# A minibinder against PurS

The target is phosphoribosylformylglycinamidine synthase subunit PurS from Nitrososphaerota.

Target sequence: MSAAAAGLAEYDVTVTIENREGLADPEGETILRDLVLRSGRGGVRSVRTARILRIRVEAADARAAEADVERLCSELRLYNPLVSRASVRAEGAQ

Starting binder: DEEVELVGANIDEAEIGGKRYWVFKFLFRAKKGGYEFDIEILMSFEADDEPTDEEIKRALEFAKKAARRLLNQ

A model of the two together, with the target as the first chain:
């Protein structure tokens, strides 16, 4: 039974999570320090990190899909909004 | 541990503002709270030369830990 028979469509939703501009990237700093300590070379000058979440959901439209995933991120605490920003975008999977 | 599974990895090169970057993308399949989704960990390394095999291995170790931390493992 497809979601189309129930009036829902599938959406691929992407959540891009990045550090807010001007804030430190503690994970990037930790990686940089580890690379310098273990490799013994100073060729890497900086490291920045980001996280992308992708999930397929069924929803009535793209906006509903985005809202559902925004709620999911909040409920599961997938990022800290004080130090990160997230952008959420849905595209039809069909 | 099957809650987070590495399913892909790649590296790209970019030049921005006269600086060279090596962008690692590690893709994981993950489960949390009854949901299944993919996690991609991006790490952008500013460096003149391509990272060595050892540096790539350590980047992957970090990416696995980061993906698991996101899931509270």
């Amino acid at each position: 039974m497809s979601a189309a028979a129930a009036g829902l469509a599938e959406y691929d939703v992407t959540v891009t999570i990045e550090n807010r501009e001007g804030l430190a990237d503690p994970e990037g700093e930790t990686i940089l320090r580890d690379l310098v300590l273990r490799s013994g070379r100073g060729g890497v000058r900086s490291v920045r990190t980001a996280r992308i979440l992708r999930i397929r959901v069924e929803a009535a439209d793209a906006r509903a899909a985005e809202a559902d995933v925004e709620r999911l991120c909040s409920e599961l605490r997938l990022y800290n909004p004080l130090v990160s920003r997230a952008s959420v975008r849905a595209e039809g999977a069909q | 541990d099957e809650e987070v599974e590495l399913v892909g990895a790649n590296i790209d090169e970019a030049e921005i503002g006269g600086k060279r970057y090596w962008v690692f993308k590690f893709l994981f399949r993950a489960k949390k709270g009854g949901y299944e989704f993919d996690i991609e960990i991006l790490m952008s390394f500013e460096a003149d030369d391509e990272p060595t095999d050892e540096e790539i291995k350590r980047a992957l170790e970090f990416a696995k830990k980061a993906a698991r931390r996101l899931l509270n493992q």

All structures and binding outcomes described here come from computation, and none has been measured.

## The helix and the pairing strand

With Glu55 to Tyr and Arg58 to Glu, both in the binder's helix, the interface is predicted to become weaker than in the starting design. Glu55 lies against target Leu35 and forms a salt bridge with target Arg41, whereas tyrosine only rests on Arg41. Glu58 keeps the contact with Leu35 but leaves target Arg38, removing both a close approach of like charges and some packing. Neither substitution can be blamed alone. The starting design remains the template, the best design so far, on which each variant is built.

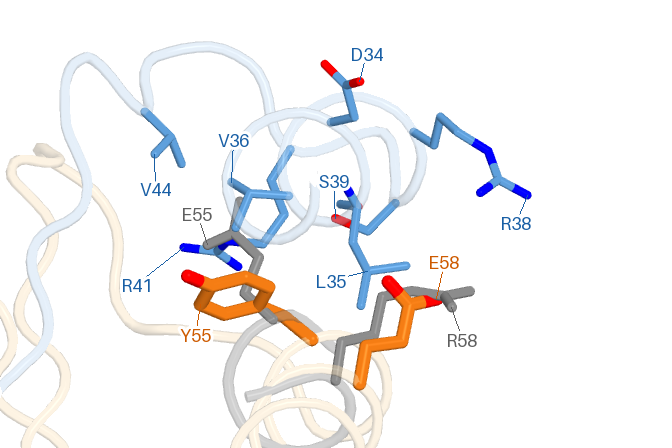
Glu55 to Tyr and Arg58 to Glu near target Leu35, Arg38 and Arg41, with old side chains gray, new ones orange and target residues blue. Each close-up shows one of several predicted models, with close polar atoms joined by dashes; only those that persist from model to model count as bonds in the text.

The binder bearing Ser44 to Tyr is expected to hold the target better than the template. Position 44 lies in the binder's third strand, which pairs with the target through backbone hydrogen bonds, here to Arg48. Tyrosine keeps that pairing and adds side-chain packing against Arg48. An aromatic ring offers a long arginine side chain a broad surface that serine lacks, which plausibly explains the gain. This variant becomes the template.

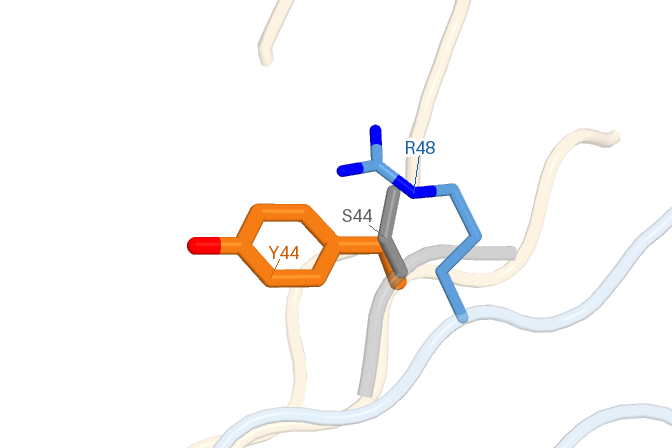
Ser44 to Tyr beside target Arg48.

Introduced into the binder, Asp49 to Glu leaves the computed affinity about the same. In the loop after the strand, Asp49 only grazes target Arg41, and the longer glutamate finds no lasting partner. There seems to be little here to lose, and the template stands.

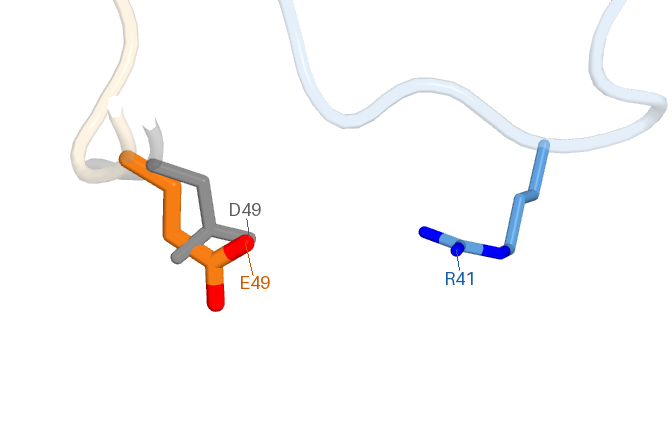
Asp49 to Glu near target Arg41.

The Phe62 to Tyr variant is predicted to bind about as tightly as the template. This helix phenylalanine lies against target Glu27, Ile31 and Thr49. Tyrosine stays on Ile31 and trades the others for Asp34, suggesting that either ring covers this partly polar surface adequately. Phe62 is kept.

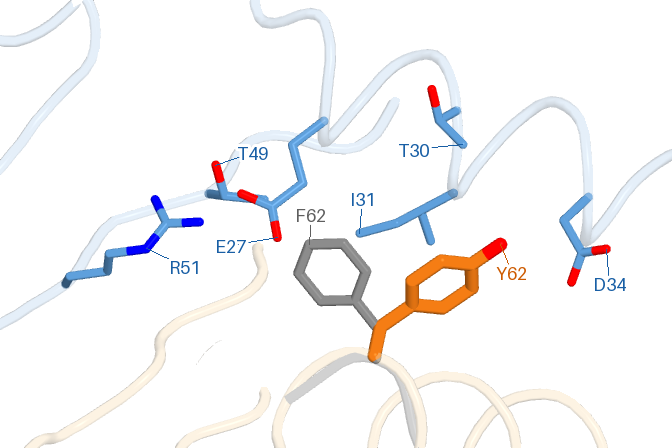
Phe62 to Tyr among target Glu27, Ile31, Asp34 and Thr49.

## The end of the strand and its surroundings

Tyr44 to Leu together with Ala47 to Gly greatly impairs predicted binding. Leucine preserves the backbone pairing with target Arg48 but loses the ring's packing. Just beyond the strand, glycine gives up alanine's contact with target Val44 and merely brushes Gly43 and Arg45; it may also loosen the loop. Either loss could matter, and the pair is discarded.

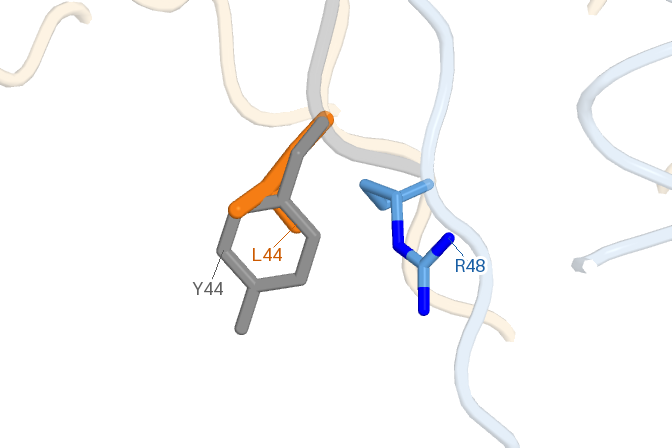
Tyr44 to Leu beside target Arg48.

In the model, Glu46 to Gln with Ala47 to Gln appears neutral. Gln46 cannot form the salt bridge to target Arg45, but retains the backbone bonds to Arg45 and Ser46, the packing on Arg45 and the hydrogen bond to Ser46, against which it now also packs. Gln47 touches target Val44 as alanine does. The charge at 46 thus seems dispensable in this setting. The template is unchanged.

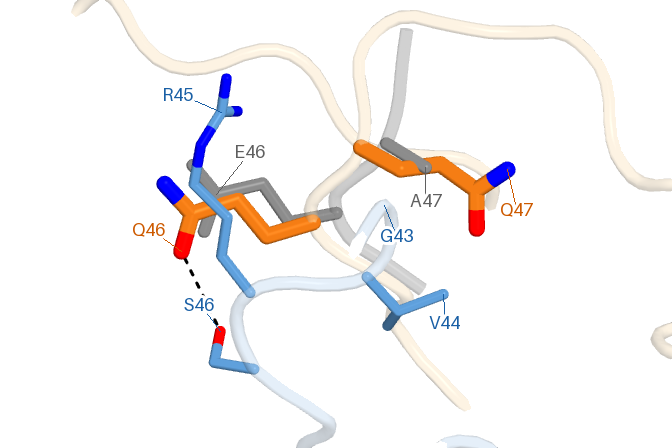
Glu46 to Gln and Ala47 to Gln along target Val44, Arg45 and Ser46.

With Glu55 to Asp, the modelled interface becomes neither stronger nor weaker. The shorter acid keeps the salt bridge to target Arg41 and packs there instead of on Leu35. Binder Glu50 and Glu54 gain hydrogen bonds to target Arg41 and Ser39, without net benefit, so Glu55 stays.

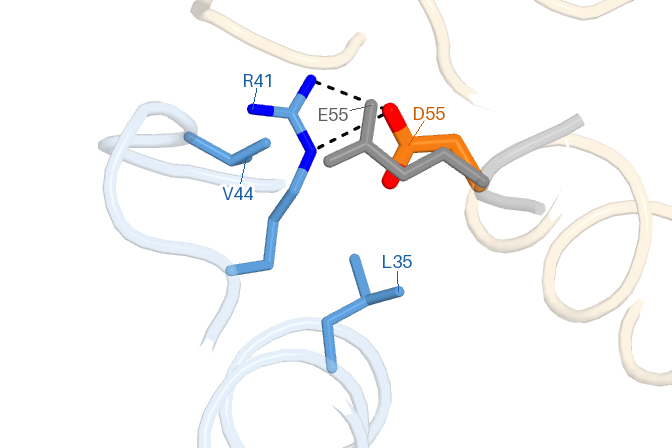
Glu55 to Asp near target Leu35 and Arg41.

The binder bearing Asp38 to Glu and Glu55 to Ala is expected to hold the target as well as the template. Strand position 38 pairs with target Arg54 through its backbone, whichever acid it carries. Ala55 still touches target Leu35 but forfeits the salt bridge to Arg41, which suggests that this bridge contributes little. Neither substitution is kept.

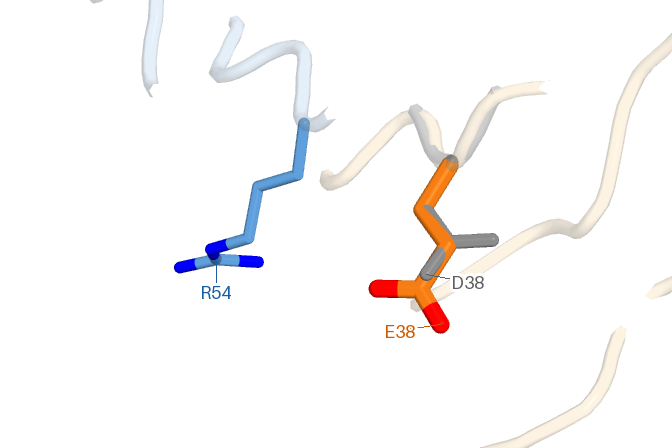
Asp38 to Glu beside target Arg54.

## The middle of the strand and the chain ends

Introduced into the pairing strand, Ile41 to Leu conserves the predicted affinity. Both isomers lie against target Arg51, so their different branching seems unimportant. Elsewhere, binder Gln73 gains a hydrogen bond to the backbone of target Arg77, while binder Leu70 withdraws from Arg51 and Leu53. The template keeps isoleucine.

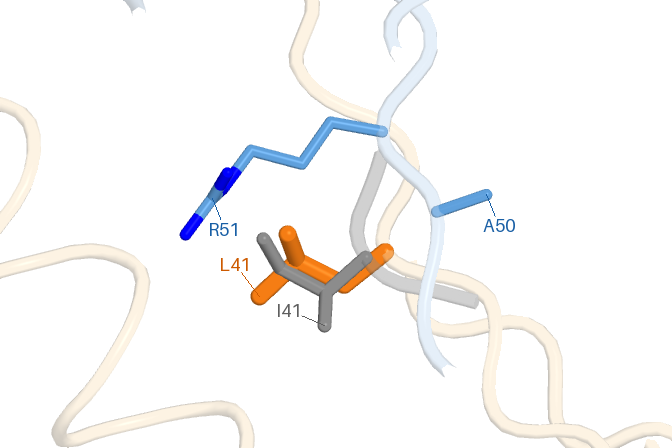
Ile41 to Leu beside target Ala50 and Arg51.

The Glu3 to Asn variant is computed to bind more tightly than the template. Neither residue at this position near the binder's amino terminus makes sustained contact with the target. At the other end of the chain, Gln73 gains hydrogen bonds to the backbone of target Arg77 and Leu78, and Leu70 leaves Arg51. Similar shifts accompany Ile41 to Leu without benefit, so the contacts do not clearly explain the gain. Asn3 joins Tyr44 in the template.

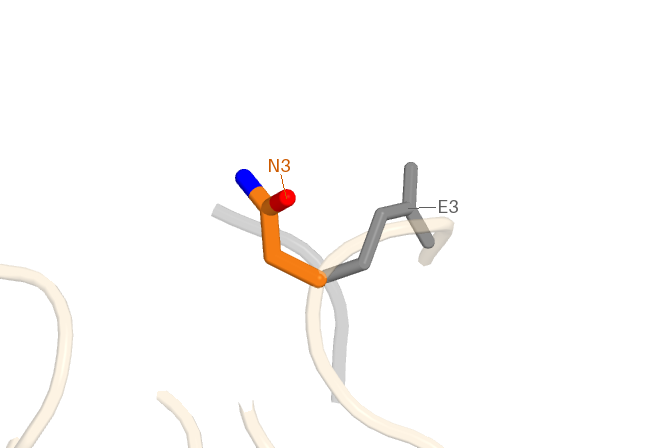
Glu3 to Asn, with no target residue close enough to be drawn.

## Along the pairing strand

Phe37 to Gln combined with Leu42 to Tyr severely impairs predicted binding. In the template, Phe37 covers target Leu53, Ile55 and Leu78, while Leu42 pairs with the backbone of target Ala50 and packs against Ala50 and Ile52. The variant has no reliably modelled binding position, so its contacts are unknown. A polar amide may suit the greasy patch poorly, or tyrosine may be too bulky at 42. Both are discarded.

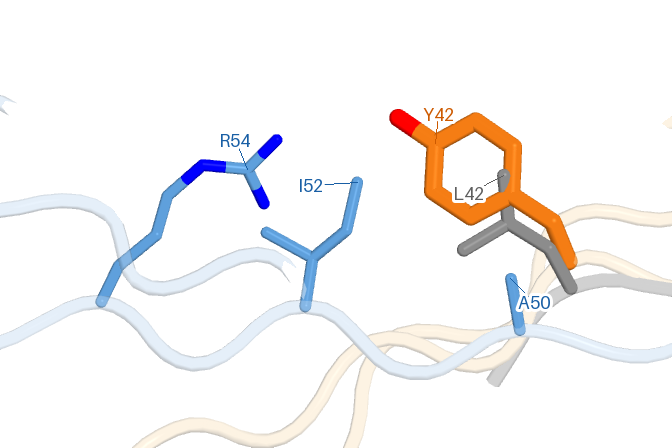
Leu42 to Tyr near target Ala50, Ile52 and Arg54, with the variant laid onto the earlier design's pose.

On its own, Asp38 to Glu appears neutral in the prediction. The backbone bond to target Arg54 persists, and the longer side chain adds no contact. Asp38 remains.

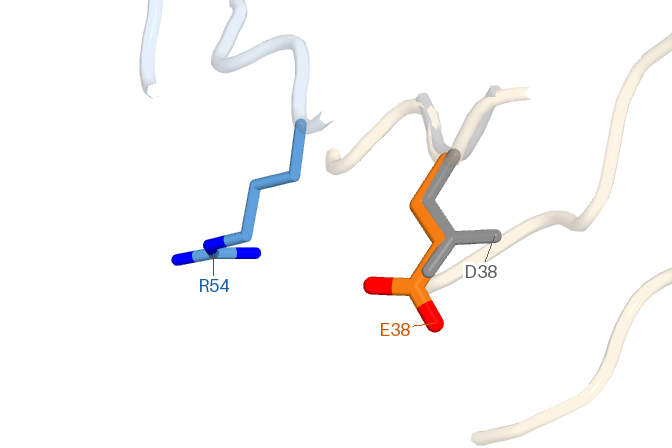
Asp38 to Glu, as a single substitution, beside target Arg54.

With Phe37 to Leu, the interface is predicted to be about as strong as before. Leucine still reaches target Ile55 but loses Leu53 and Leu78, and the salt bridge from binder Glu40 to target Arg54 disappears. A smaller hydrophobic residue apparently suffices, although the template retains phenylalanine.

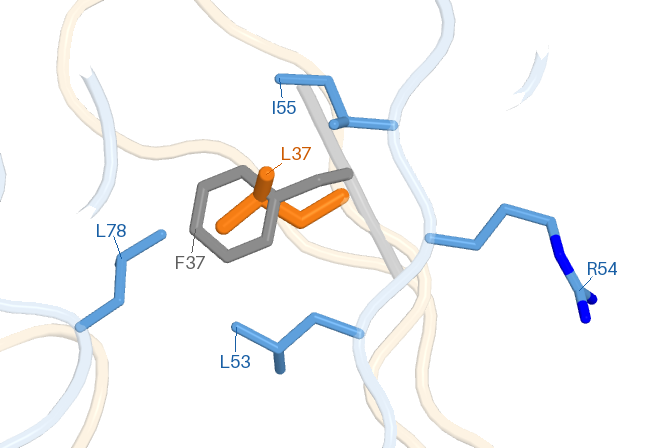
Phe37 to Leu near target Leu53, Ile55 and Leu78.

The binder bearing Glu46 to Arg and Glu55 to Tyr is expected to hold the target less well than the template. Arg46 keeps the backbone pairing, but loses the side-chain hydrogen bond to target Ser46 and sets a positive charge beside target Arg45 in place of a salt bridge. Tyr55 extends the packing from target Leu35 to Val44. Repulsion is a plausible cause, but Tyr55 also occurs in an earlier weakened variant and may share responsibility. Neither is kept.

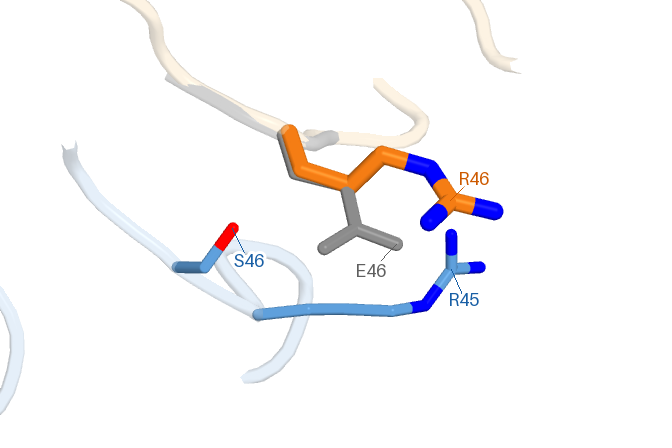
Glu46 to Arg beside target Arg45 and Ser46.

## The surface around target Ile31

Introduced together into the pairing strand, Glu36 to Pro and Met43 to Phe improve the predicted affinity. Position 36 only skims target Ile55, before and after. Met43 lies against target Ile31, and phenylalanine covers both Ile31 and Thr49. Around them, binder Tyr35 moves from target Ile55 to Leu76, Phe62 shifts from Glu27 to Asp34, Leu42 gains Arg51, and Phe37 leaves Leu78. The ring may fill the interface better and proline may stiffen the backbone, but their contributions cannot be separated. Both enter the template.

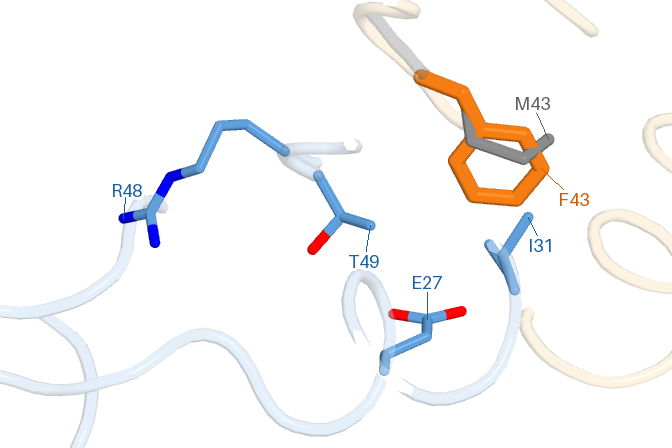
Met43 to Phe near target Ile31 and Thr49.

On this new template, the Asp38 to Glu variant is again predicted to bind about equally well. Its contact remains the backbone bond to target Arg54, which either acid supplies, and Asp38 is retained.

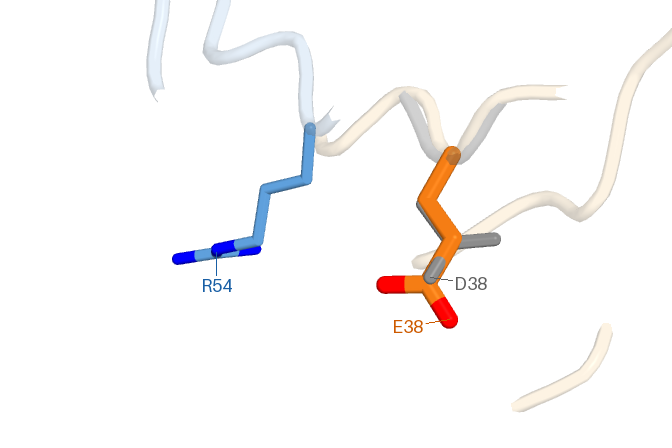
Asp38 to Glu beside target Arg54 in the updated template.

Ala66 to Ser probably makes no difference to binding, according to the model. This helix alanine lies just within reach of target Glu27 and Arg51, and serine adds a hydrogen bond to Glu27. Such a bond may do little more than replace one to water. Ala66 stays.

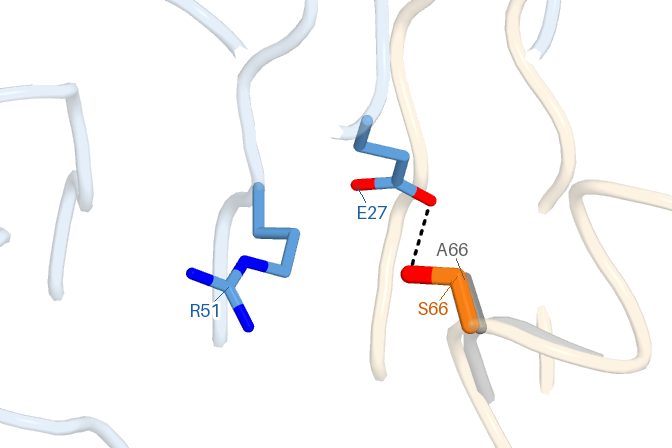
Ala66 to Ser near target Glu27 and Arg51.

Phe45 to Met with Glu46 to Val appears to compromise computed binding. From the strand, Phe45 spans target Ile31, Leu35, Val44 and Val47; methionine keeps the valines but loses the helical Ile31 and Leu35. Val46 retains only its backbone bonds, giving up the packing and polar side-chain contacts with target Arg45 and Ser46. Both losses may contribute, and a new salt bridge from binder Arg69 to target Glu27 does not make up for them. The template stands.

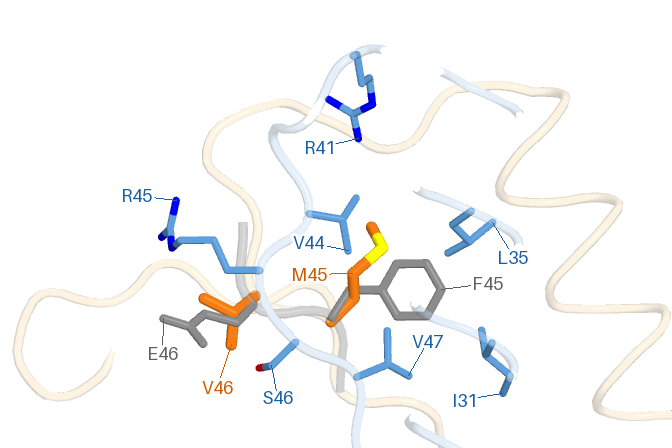
Phe45 to Met and Glu46 to Val near target Ile31, Leu35, Val44, Arg45, Ser46 and Val47.

## The interface as a whole

The best design carries Glu3 to Asn, Glu36 to Pro, Met43 to Phe and Ser44 to Tyr. It is predicted to bind far better than the starting design, with a confidently modelled interface.

Final binder: DENVELVGANIDEAEIGGKRYWVFKFLFRAKKGGYPFDIEILFYFEADDEPTDEEIKRALEFAKKAARRLLNQ

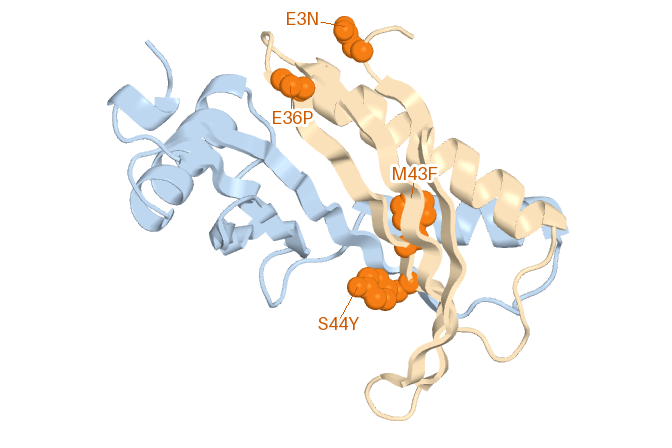
The final complex, with the target pale blue, the binder pale orange and side chains that differ from the start shown as orange spheres.

The predictions favor a binder strand that pairs, through positions 38, 40, 42, 44 and 46, with the target's backbone from Arg45 to Arg54. They favor aromatic side chains along it: tyrosine at 44 against target Arg48, phenylalanine at 45 between the target's helix and strand, and phenylalanine at 43 over Ile31 and Thr49, the last supported only together with Pro36. Binder position 37 accepts phenylalanine or leucine against target Ile55, and 42 is best left as leucine. Position 46 suits glutamate or glutamine, which can hydrogen-bond to target Ser46. Asn3 is favored for reasons that remain unclear.

Conservative exchanges at binder positions 38, 41, 49, 62 and 66 change the predictions little, and the salt bridges from 46 and 55 seem individually dispensable. The changes to avoid all come from paired substitutions, so each is suspect rather than proven: glutamine at 37 with tyrosine at 42, leucine at 44 with glycine at 47, methionine at 45 with valine at 46, and tyrosine at 55 with either glutamate at 58 or an arginine at 46 facing the target's own Arg45.